# Fitting a helical minibinder to a SpoIIAA-like protein

The target is a SpoIIAA-like protein from Hymenobacter mucosus, and the sequence used here may be a single domain of it.

Target sequence: MPSSFHFESTCFSNAACTVVCSSAGYVRLNWTAAVASTFALQQVYEQTTLAMQRLGLNKILSNHAHRRPISAEMQQWLAEVWVPKAIHDANYGYCAIVESEEALTRLAVRAVGTVVGKQISFRYFNTVAEAEEWLTAQ

The starting design, an 86-residue minibinder: DIASSIKLAKRLLRKVAAFMRAQAARKARAARKGKDEDEEEDEEEERAREYRALQRALKIILFNLEEGNMNGHIERILEEVERILD

In silico complex, binder last:
């Protein structure tokens, strides 16, 4: 039996983010540096929930290395609308964040993490490799 | 062609599920007998992770095929999984 089999495929993509589904057992969000509308940002999250539901996945690796700061309105929508729905619809339980080099993005994401970290396991990492190692151990 | 690949992916998913059930049964029998050596348990856990990765790959492949997405990469991976499970 091969011990390192791996396959991944893009499940959705727009100007803001490429959503990748991985046989390692998580959905990866590869955020771009592009300025994106609220609609485009929400579309990424809605498509992520659908992918998790269809594939039976409940773990997200969100790569924020290049991501721009998110608005207060988007922070609120994530914490109050999207996360509770993803928990209900897909049993969403784990999020690993690869942090941005940009301080404002880190602050905005950590504000969301403070709220949602009471509902799911939410952790921060410097690299994709560290985040993946943690997610696949869960 | 896509239709035949969908049938193959579904067949392989059933095969993986059967392997996973057999492996779970072996683990349960070993636990009841008190045969609980760390190395044997580690090998069973590694095998379980491997079957899960194959199952996830097949689900992702099936998702793509049902969306009408077929390419040489998907075809090669599907053939590789078939070879592993045979």
């Amino acid at each position: 039996m091969p011990s390192s089999f791996h396959f991944e495929s893009t499940c959705f993509s727009n100007a803001a983010c490429t959503v990748v589904c991985s046989s390692a057992g998580y959905v990866r969000l590869n955020w771009t540096a592009a300025v994106a509308s609220t609609f485009a940002l929400q579309q990424v999250y809605e498509q992520t929930t659908l992918a998790m539901q269809r594939l039976g996945l409940n773990k997200i690796l969100s790569n924020h290395a290049h991501r721009r700061p998110i608005s207060a309105e988007m922070q609120q929508w994530l914490a109050e609308v999207w996360v509770p729905k993803a928990i209900h619809d897909a049993n969403y339980g784990y999020c690993a964040i690869v942090e941005s080099e940009e301080a404002l993005t880190r602050l905005a994401v950590r504000a969301v993490g403070t709220v949602v970290g009471k509902q799911i396991s939410f952790r921060y990492f410097n690299t994709v490799a560290e985040a993946e190692e943690w997610l696949t151990a869960q | 062609d896509i239709a035949s690949s969908i049938k193959l992916a579904k067949r392989l998913l059933r095969k993986v599920a059967a392997f996973m059930r057999a492996q779970a049964a072996r683990k349960a029998r070993a636990a009841r007998k008190g045969k609980d050596e760390d190395e044997e348990e580690d090998e069973e856990e590694e095998r379980a992770r491997e079957y899960r990765a194959l199952q996830r790959a097949l689900k992702i492949i099936l998702f793509n095929l049902e969306e009408g997405n077929m390419n040489g990469h998907i075809e090669r991976i599907l053939e590789e999984v078939e070879r592993i499970l045979d």

The site on the target includes an N-terminal loop bearing Phe5 and Phe7, a strand from Glu8 to Cys11, a turning segment from Cys21 to Gly25, and the end of a helix bearing Arg54 and Leu55. The binder faces it with helices 2 and 3.

Every structure and outcome here reflects a computer model's view of the interface, not a laboratory measurement. Each trial makes one or more swaps in the best binder so far, called the template, and is judged against it.

## The middle of helix 2

In trial 1, p.Ile60Val is predicted to be severely detrimental to binding. Binder Ile60 nestles among target Phe7, Cys21, Ser22 and Leu55, whereas the valine variant cannot be placed reliably on the target. Valine is just one carbon smaller, which suggests that this largely nonpolar hollow needs to be filled precisely. The template keeps its isoleucine.

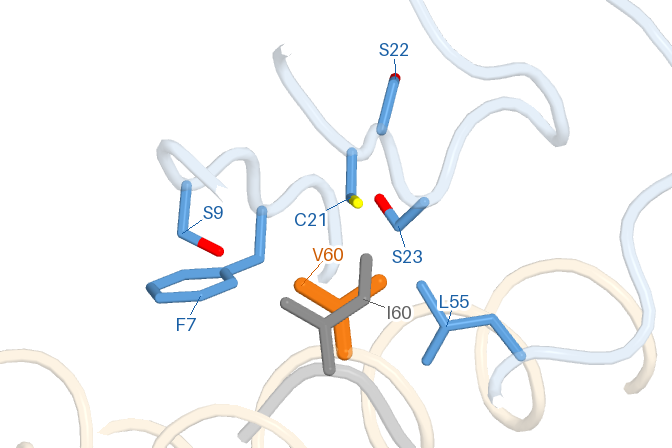
The p.Ile60Val swap near target Phe7, Cys21, Ser22 and Leu55, with the old side chain gray, the new one orange and target residues blue. Only one of the repeated predictions is pictured each time, with dashes for its possible hydrogen bonds; some don't hold up in repeat predictions, and the text doesn't count them.

With p.Arg56Tyr, p.Ile60Leu and p.Ile84Val in place, the trial 2 binder is expected to fall far short of the template. Besides position 60, these swaps alter binder Arg56, which hydrogen-bonds to the backbone of target Ser23, and binder Ile84, which rests against target Met1, Pro2 and Phe5. No dependable binding arrangement emerges, and this trial cannot apportion the blame. All three are dropped.

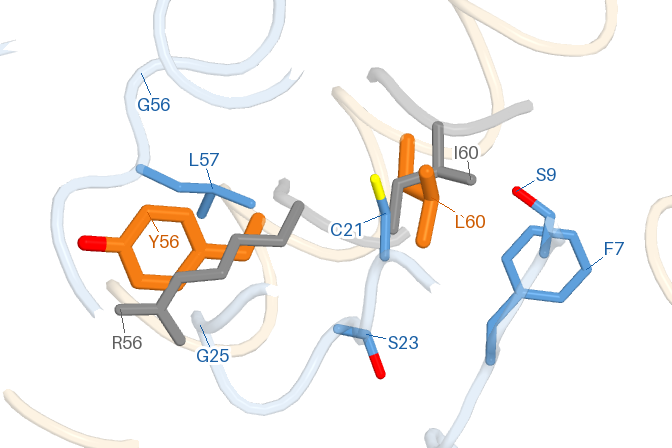
The p.Ile60Leu and p.Arg56Tyr swaps near target Phe7, Cys21, Ser23 and Gly25.

Trial 3 applies p.Arg56Asp alone and yields a looser predicted binder. The template's arginine lies along target Ser23, Ala24 and Gly25, while the variant's position is uncertain. Aspartate is short and cannot donate a hydrogen bond, so it probably fails to hold this turn. Binder Arg56 stays.

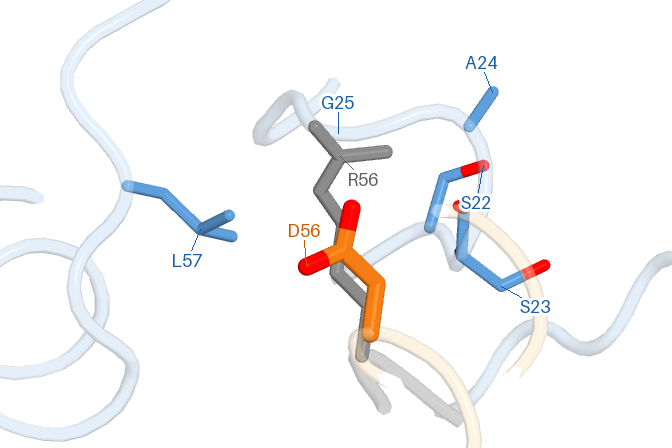
The p.Arg56Asp swap beside target Ser23, Ala24 and Gly25.

Following p.Phe63Asp in trial 4, the binder is modelled to bind more weakly. Binder Phe63 leans against target Arg54, and aspartate forms a salt bridge with that same arginine. Charged groups must shed water to pair, so the bridge may be worth less than the ring's broad contact. The swap is discarded.

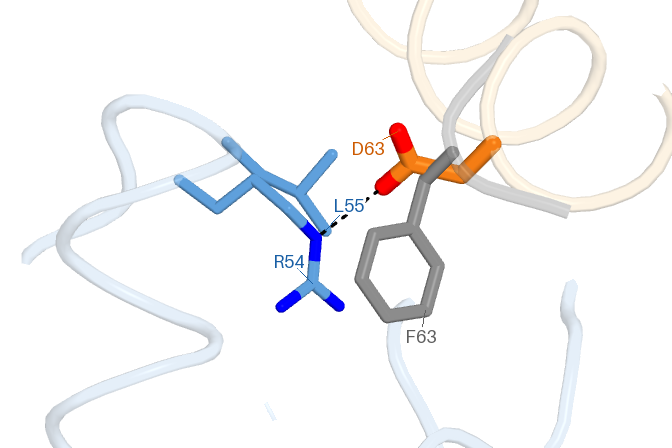
The p.Phe63Asp swap beside target Arg54 and Leu55.

## Around the target's N-terminal loop

If you make p.Glu50Asp and p.Ile61Met, as in trial 5, predicted binding goes down. The shorter acid still reaches target Ser3 but loses target Met1. Methionine meets target Phe7 as isoleucine does, yet binder His73 loses touch with that ring. Either the reduced reach or the more flexible side chain could be responsible, and neither is kept.

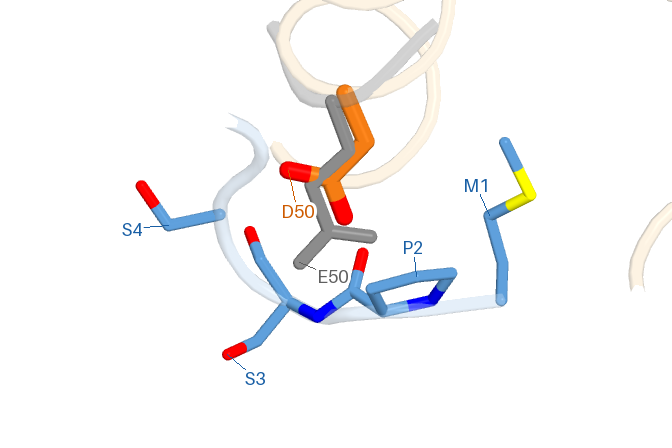
The p.Glu50Asp swap near target Met1, Pro2, Ser3 and Ser4.

The p.Ile84Arg variant of trial 6 is predicted to associate with the target more readily than the template does. Isoleucine touches target Met1, Pro2 and Phe5. Of these, arginine retains only the phenylalanine, but it adds a hydrogen bond to the backbone of target Ser3. Its nonpolar stem likely covers the ring while its polar tip secures the loop. This variant becomes the template.

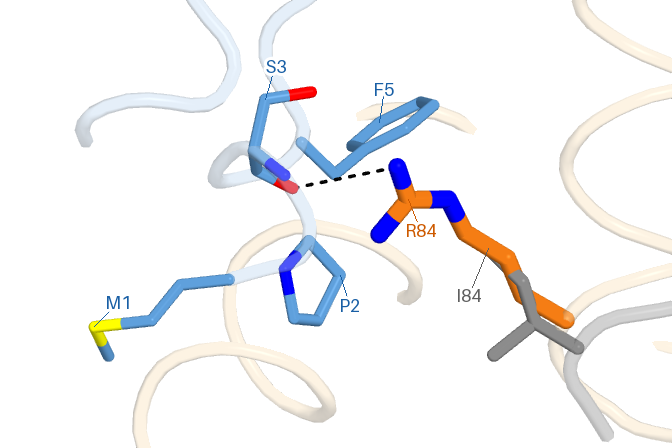
The p.Ile84Arg swap near target Met1, Pro2, Ser3 and Phe5.

As far as predicted binding goes, trial 7's pairing of p.Ala53Gln and p.Ala57Leu is detrimental. Binder Ala53 only grazes the target, and glutamine finds no lasting partner. Leucine keeps alanine's contacts with target Phe7 and Phe5 and reaches target Ser23. Despite some new contacts elsewhere, binder Arg56 stops resting on target Ser23 and Ala24, and binder Glu67 loses its salt bridge to target Arg54. Crowding is a plausible cause, and both alanines stay.

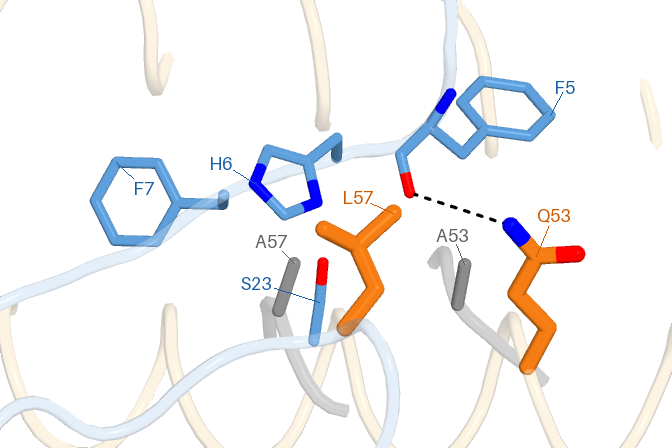
The p.Ala57Leu and p.Ala53Gln swaps near target Phe5, Phe7 and Ser23.

With p.Ile60Leu alone, the trial 8 binder is predicted to underperform the template by a wide margin. Leucine retains isoleucine's partners and adds target Glu8, but binder Ala57 loses target Phe5 and Phe7, and binder Arg56 loses target Ala24. Moving a branch without changing size seems enough to unseat the neighbours. Together with the valine result, this suggests that both size and shape matter, and isoleucine remains.

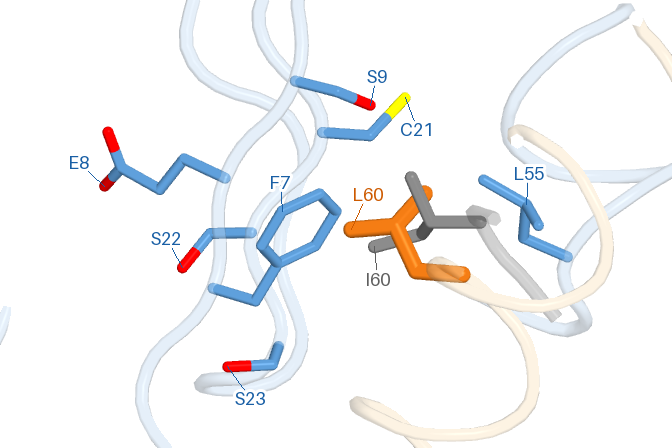
The p.Ile60Leu swap among target Phe7, Glu8, Cys21, Ser22 and Leu55.

Trial 9 applies p.Leu54Trp, p.Ala57Asn and p.Ile77Phe, yielding a much looser predicted binder. All three original side chains touch target Phe5, and the latter two also touch target Phe7. The variant finds no convincing placement. Every replacement is larger, so together they may overfill the space around these rings. The template is unchanged.

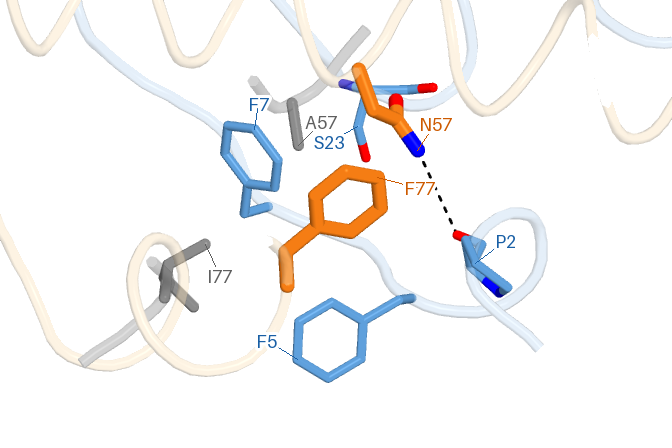
The p.Ala57Asn and p.Ile77Phe swaps around target Phe5 and Phe7.

After p.Ala53Leu in trial 10, the binder is expected to hold the target more weakly. Where alanine merely brushes target Phe5 and Ser23, leucine settles against the phenylalanine, and binder Phe63 also gains target Leu55. These added contacts do not explain the decline. Alanine is retained.

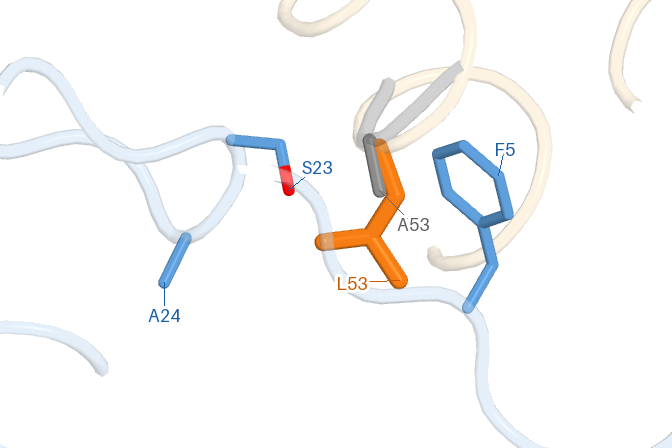
The p.Ala53Leu swap near target Phe5, Ser23 and Ala24.

Make p.Asn64Leu and p.His73Trp, as trial 11 does, and computed binding drops sharply. Leucine still touches target Ser9 but cannot form asparagine's hydrogen bond to it, while tryptophan takes over histidine's contact with target Phe7. Other contacts rearrange, with binder Ile60 losing target Cys21. The missing bond, the bulkier ring or both may be to blame, and neither swap goes forward.

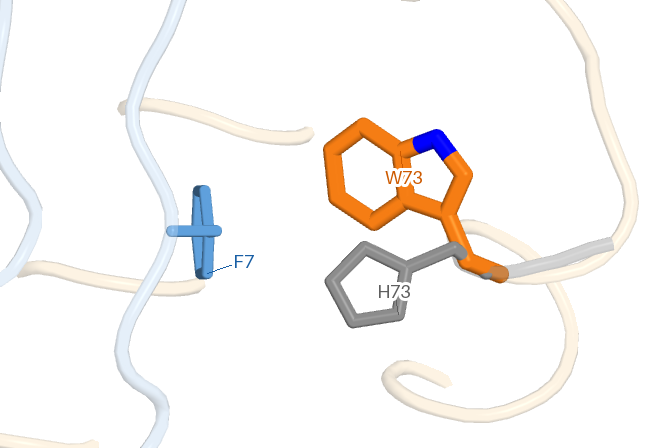
The p.His73Trp swap beside target Phe7, with the old binder laid onto the new pose.

Trial 12's p.Ile77Leu variant is modelled to associate less readily than the template. Both side chains touch target Phe5 and Phe7, but with leucine present, binder Ala57 loses the latter ring, despite gains near target Leu55 and Leu57. Isoleucine branches at the beta carbon, next to the backbone, and that shape may fit better here. The swap is set aside.

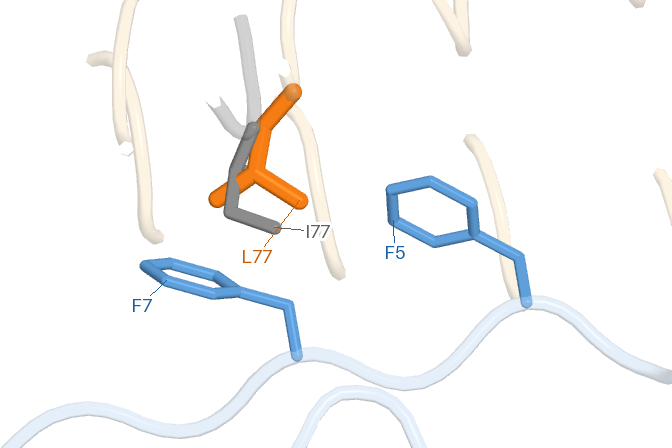
The p.Ile77Leu swap beside target Phe5 and Phe7.

## The flanks of the interface

For predicted binding, p.Phe63Leu with p.Val81Leu in trial 13 is roughly neutral. In this template, binder Phe63 touches target Cys11 and Arg54, while its replacement touches target Arg54 and Leu55. Binder position 81 stays against target Phe5, though binder Glu80 loses that ring and some helix 2 contacts lapse. These nonpolar exchanges seem tolerable as a pair, but the template stands.

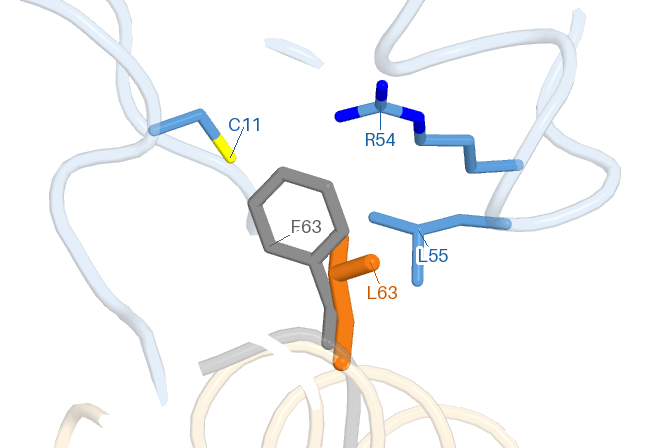
The p.Phe63Leu swap near target Cys11, Arg54 and Leu55.

With p.Tyr51Leu and p.Leu54Met in place, the trial 14 binder is predicted to outbind the template. Neither tyrosine nor leucine at binder position 51 holds a lasting contact here. Methionine meets target Phe5 as its predecessor does, and the salt bridge from binder Glu67 to target Arg54 disappears. A flexible methionine might mould better to the ring, but the contacts do not explain the gain. Both swaps enter the template.

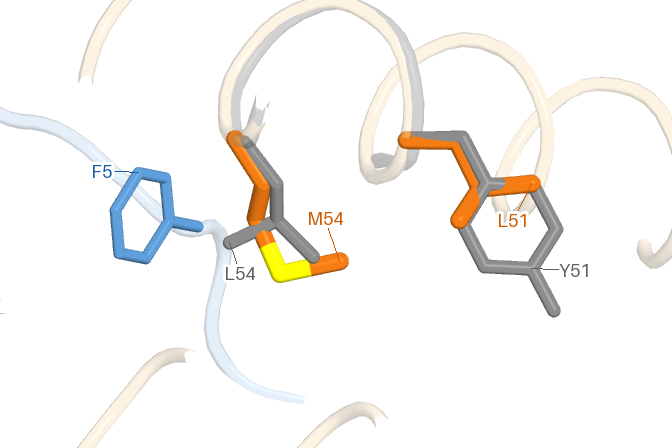
The p.Leu54Met and p.Tyr51Leu swaps with target Phe5.

Applying p.Lys59Tyr, p.Phe63Leu and p.Val81Ala in trial 15 gives a looser predicted binder. Tyrosine, like lysine, only skims target Leu55. The new leucine keeps target Arg54 and adds target Leu55, and alanine still touches target Phe5. Even binder Glu67's salt bridge returns. Alanine may cover the ring less fully than valine, but no single cause is isolated, and all three swaps are dropped.

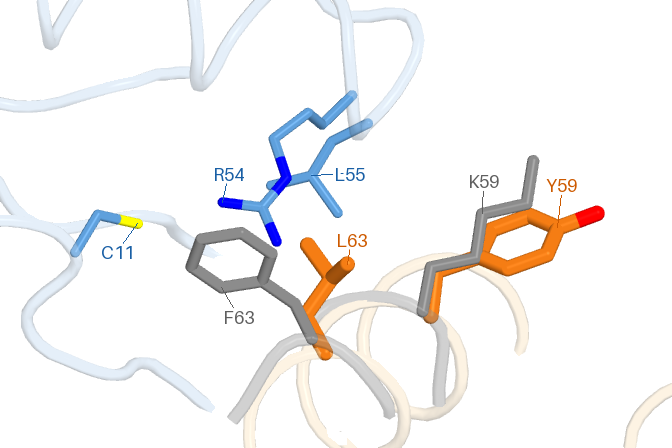
The p.Phe63Leu and p.Lys59Tyr swaps near target Cys11, Arg54 and Leu55.

Following p.Phe63Tyr, p.Asn64Gln and p.Ile77Thr in trial 16, the binder is expected to bind more strongly. Tyrosine spans target Cys11, Arg54 and Leu55, where this template's phenylalanine meets only the arginine. Glutamine keeps the hydrogen bond to target Ser9 and also bonds to the backbone of target Thr10. Threonine, beta-branched like isoleucine, preserves contact with target Phe5 and Phe7, and binder His73 gains a hydrogen bond to the backbone of target Glu8. Fuller bonding along the strand probably helps, although the credit belongs to the set. All three join the template.

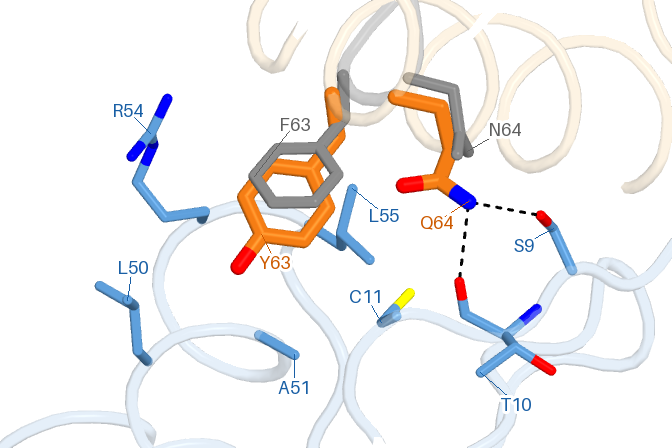
The p.Phe63Tyr and p.Asn64Gln swaps near target Ser9, Thr10, Cys11, Arg54 and Leu55.

If you make p.Glu46Lys, as in trial 17, predicted binding stays about level. Neither side chain keeps in touch with the target, which likely explains why reversing the charge matters so little. The template keeps glutamate.

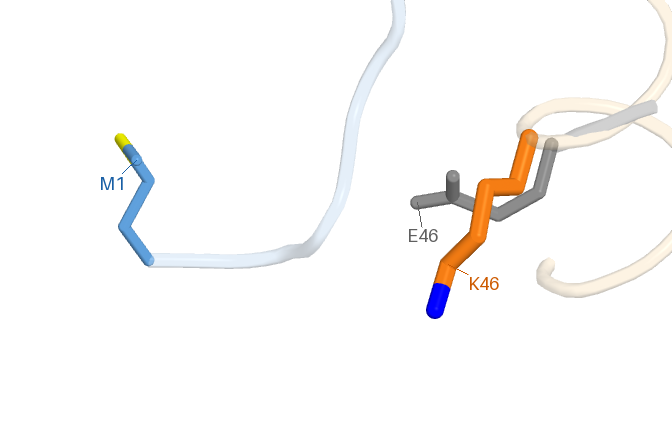
The p.Glu46Lys swap with target Met1.

## Helix 2 opposite target Phe7

The p.Ile61Phe variant of trial 18 is predicted to associate far less readily than the template. Isoleucine sits against target Phe7, but the new ring hardly reaches it. Binder His73 loses both that residue and its bond to target Glu8, and binder Thr77 loses target Phe5. The rigid ring may push helix 3 out of position, and a new salt bridge from binder Glu66 to target Arg54 does not compensate. Isoleucine stays.

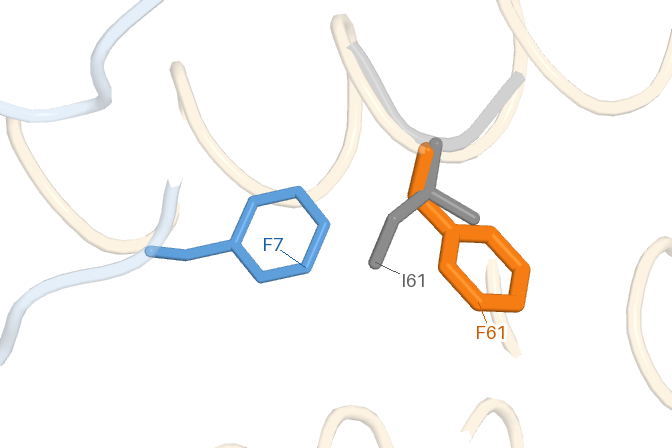
The p.Ile61Phe swap beside target Phe7.

In trial 19, p.Arg56Val, p.Ala57Leu and p.Gln64Leu together are strongly detrimental to modelled binding. Nonpolar side chains at binder positions 56 and 64 forfeit the hydrogen bonds to target Ser23, Ser9 and Thr10, while binder position 57 trades target Phe5 for target Ser23. The whole binder shifts, taking its Met54 off target Phe5 and its Ile60 off target Cys21. Lost polar anchors and added bulk may both contribute, and none of the swaps is kept.

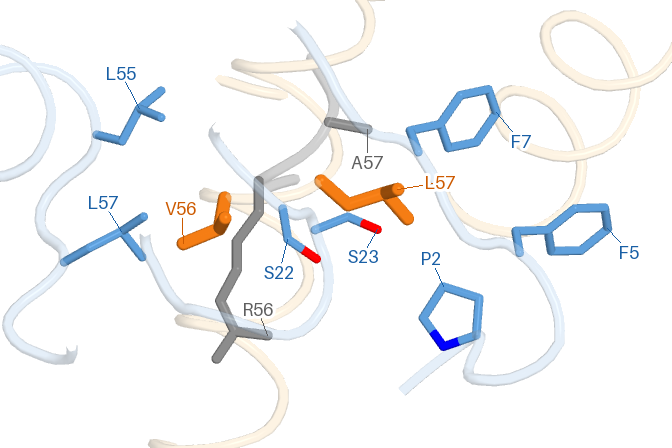
The p.Arg56Val and p.Ala57Leu swaps near target Phe5, Phe7, Ser23 and Leu57.

## The interface as a whole

The best design comes from trial 16 and is predicted to bind far better than the start. It carries p.Tyr51Leu, p.Leu54Met, p.Phe63Tyr, p.Asn64Gln, p.Ile77Thr and p.Ile84Arg.

Final sequence: DIASSIKLAKRLLRKVAAFMRAQAARKARAARKGKDEDEEEDEEEERARELRAMQRALKIILYQLEEGNMNGHIERTLEEVERRLD

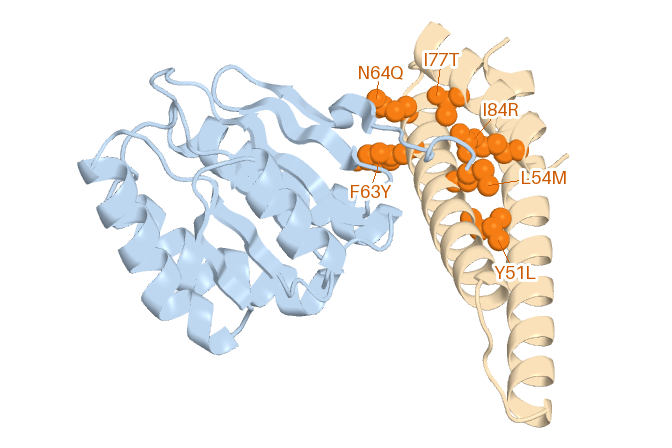
The final complex, with the target pale blue, the binder pale orange and side chains that differ from the start as orange spheres.

The predictions favor a snug, mostly nonpolar cradle for target Phe5 and Phe7. On the binder, that means isoleucine at 60 and 61, a small alanine at 57, methionine at 54, a beta-branched residue at 77 and a modest aliphatic one at 81, with His73 and Glu80 alongside. Binder position 63 favors a sizeable uncharged side chain, such as tyrosine, lying against target Arg54 and Leu55.

Around this core, they favor polar side chains that reach the target's backbone: binder Arg56 to target Ser23, binder Arg84 to target Ser3, binder His73 to target Glu8, and binder Gln64 to target Thr10, along with its bond to target Ser9.

The predictions argue against even conservative swaps at binder position 60, larger side chains at binder positions 53 and 57, an aromatic ring at binder position 61, and removal of the polar anchors. Salt bridges to target Arg54 are a poor guide to predicted binding, and an added contact is most promising when its neighbours keep theirs.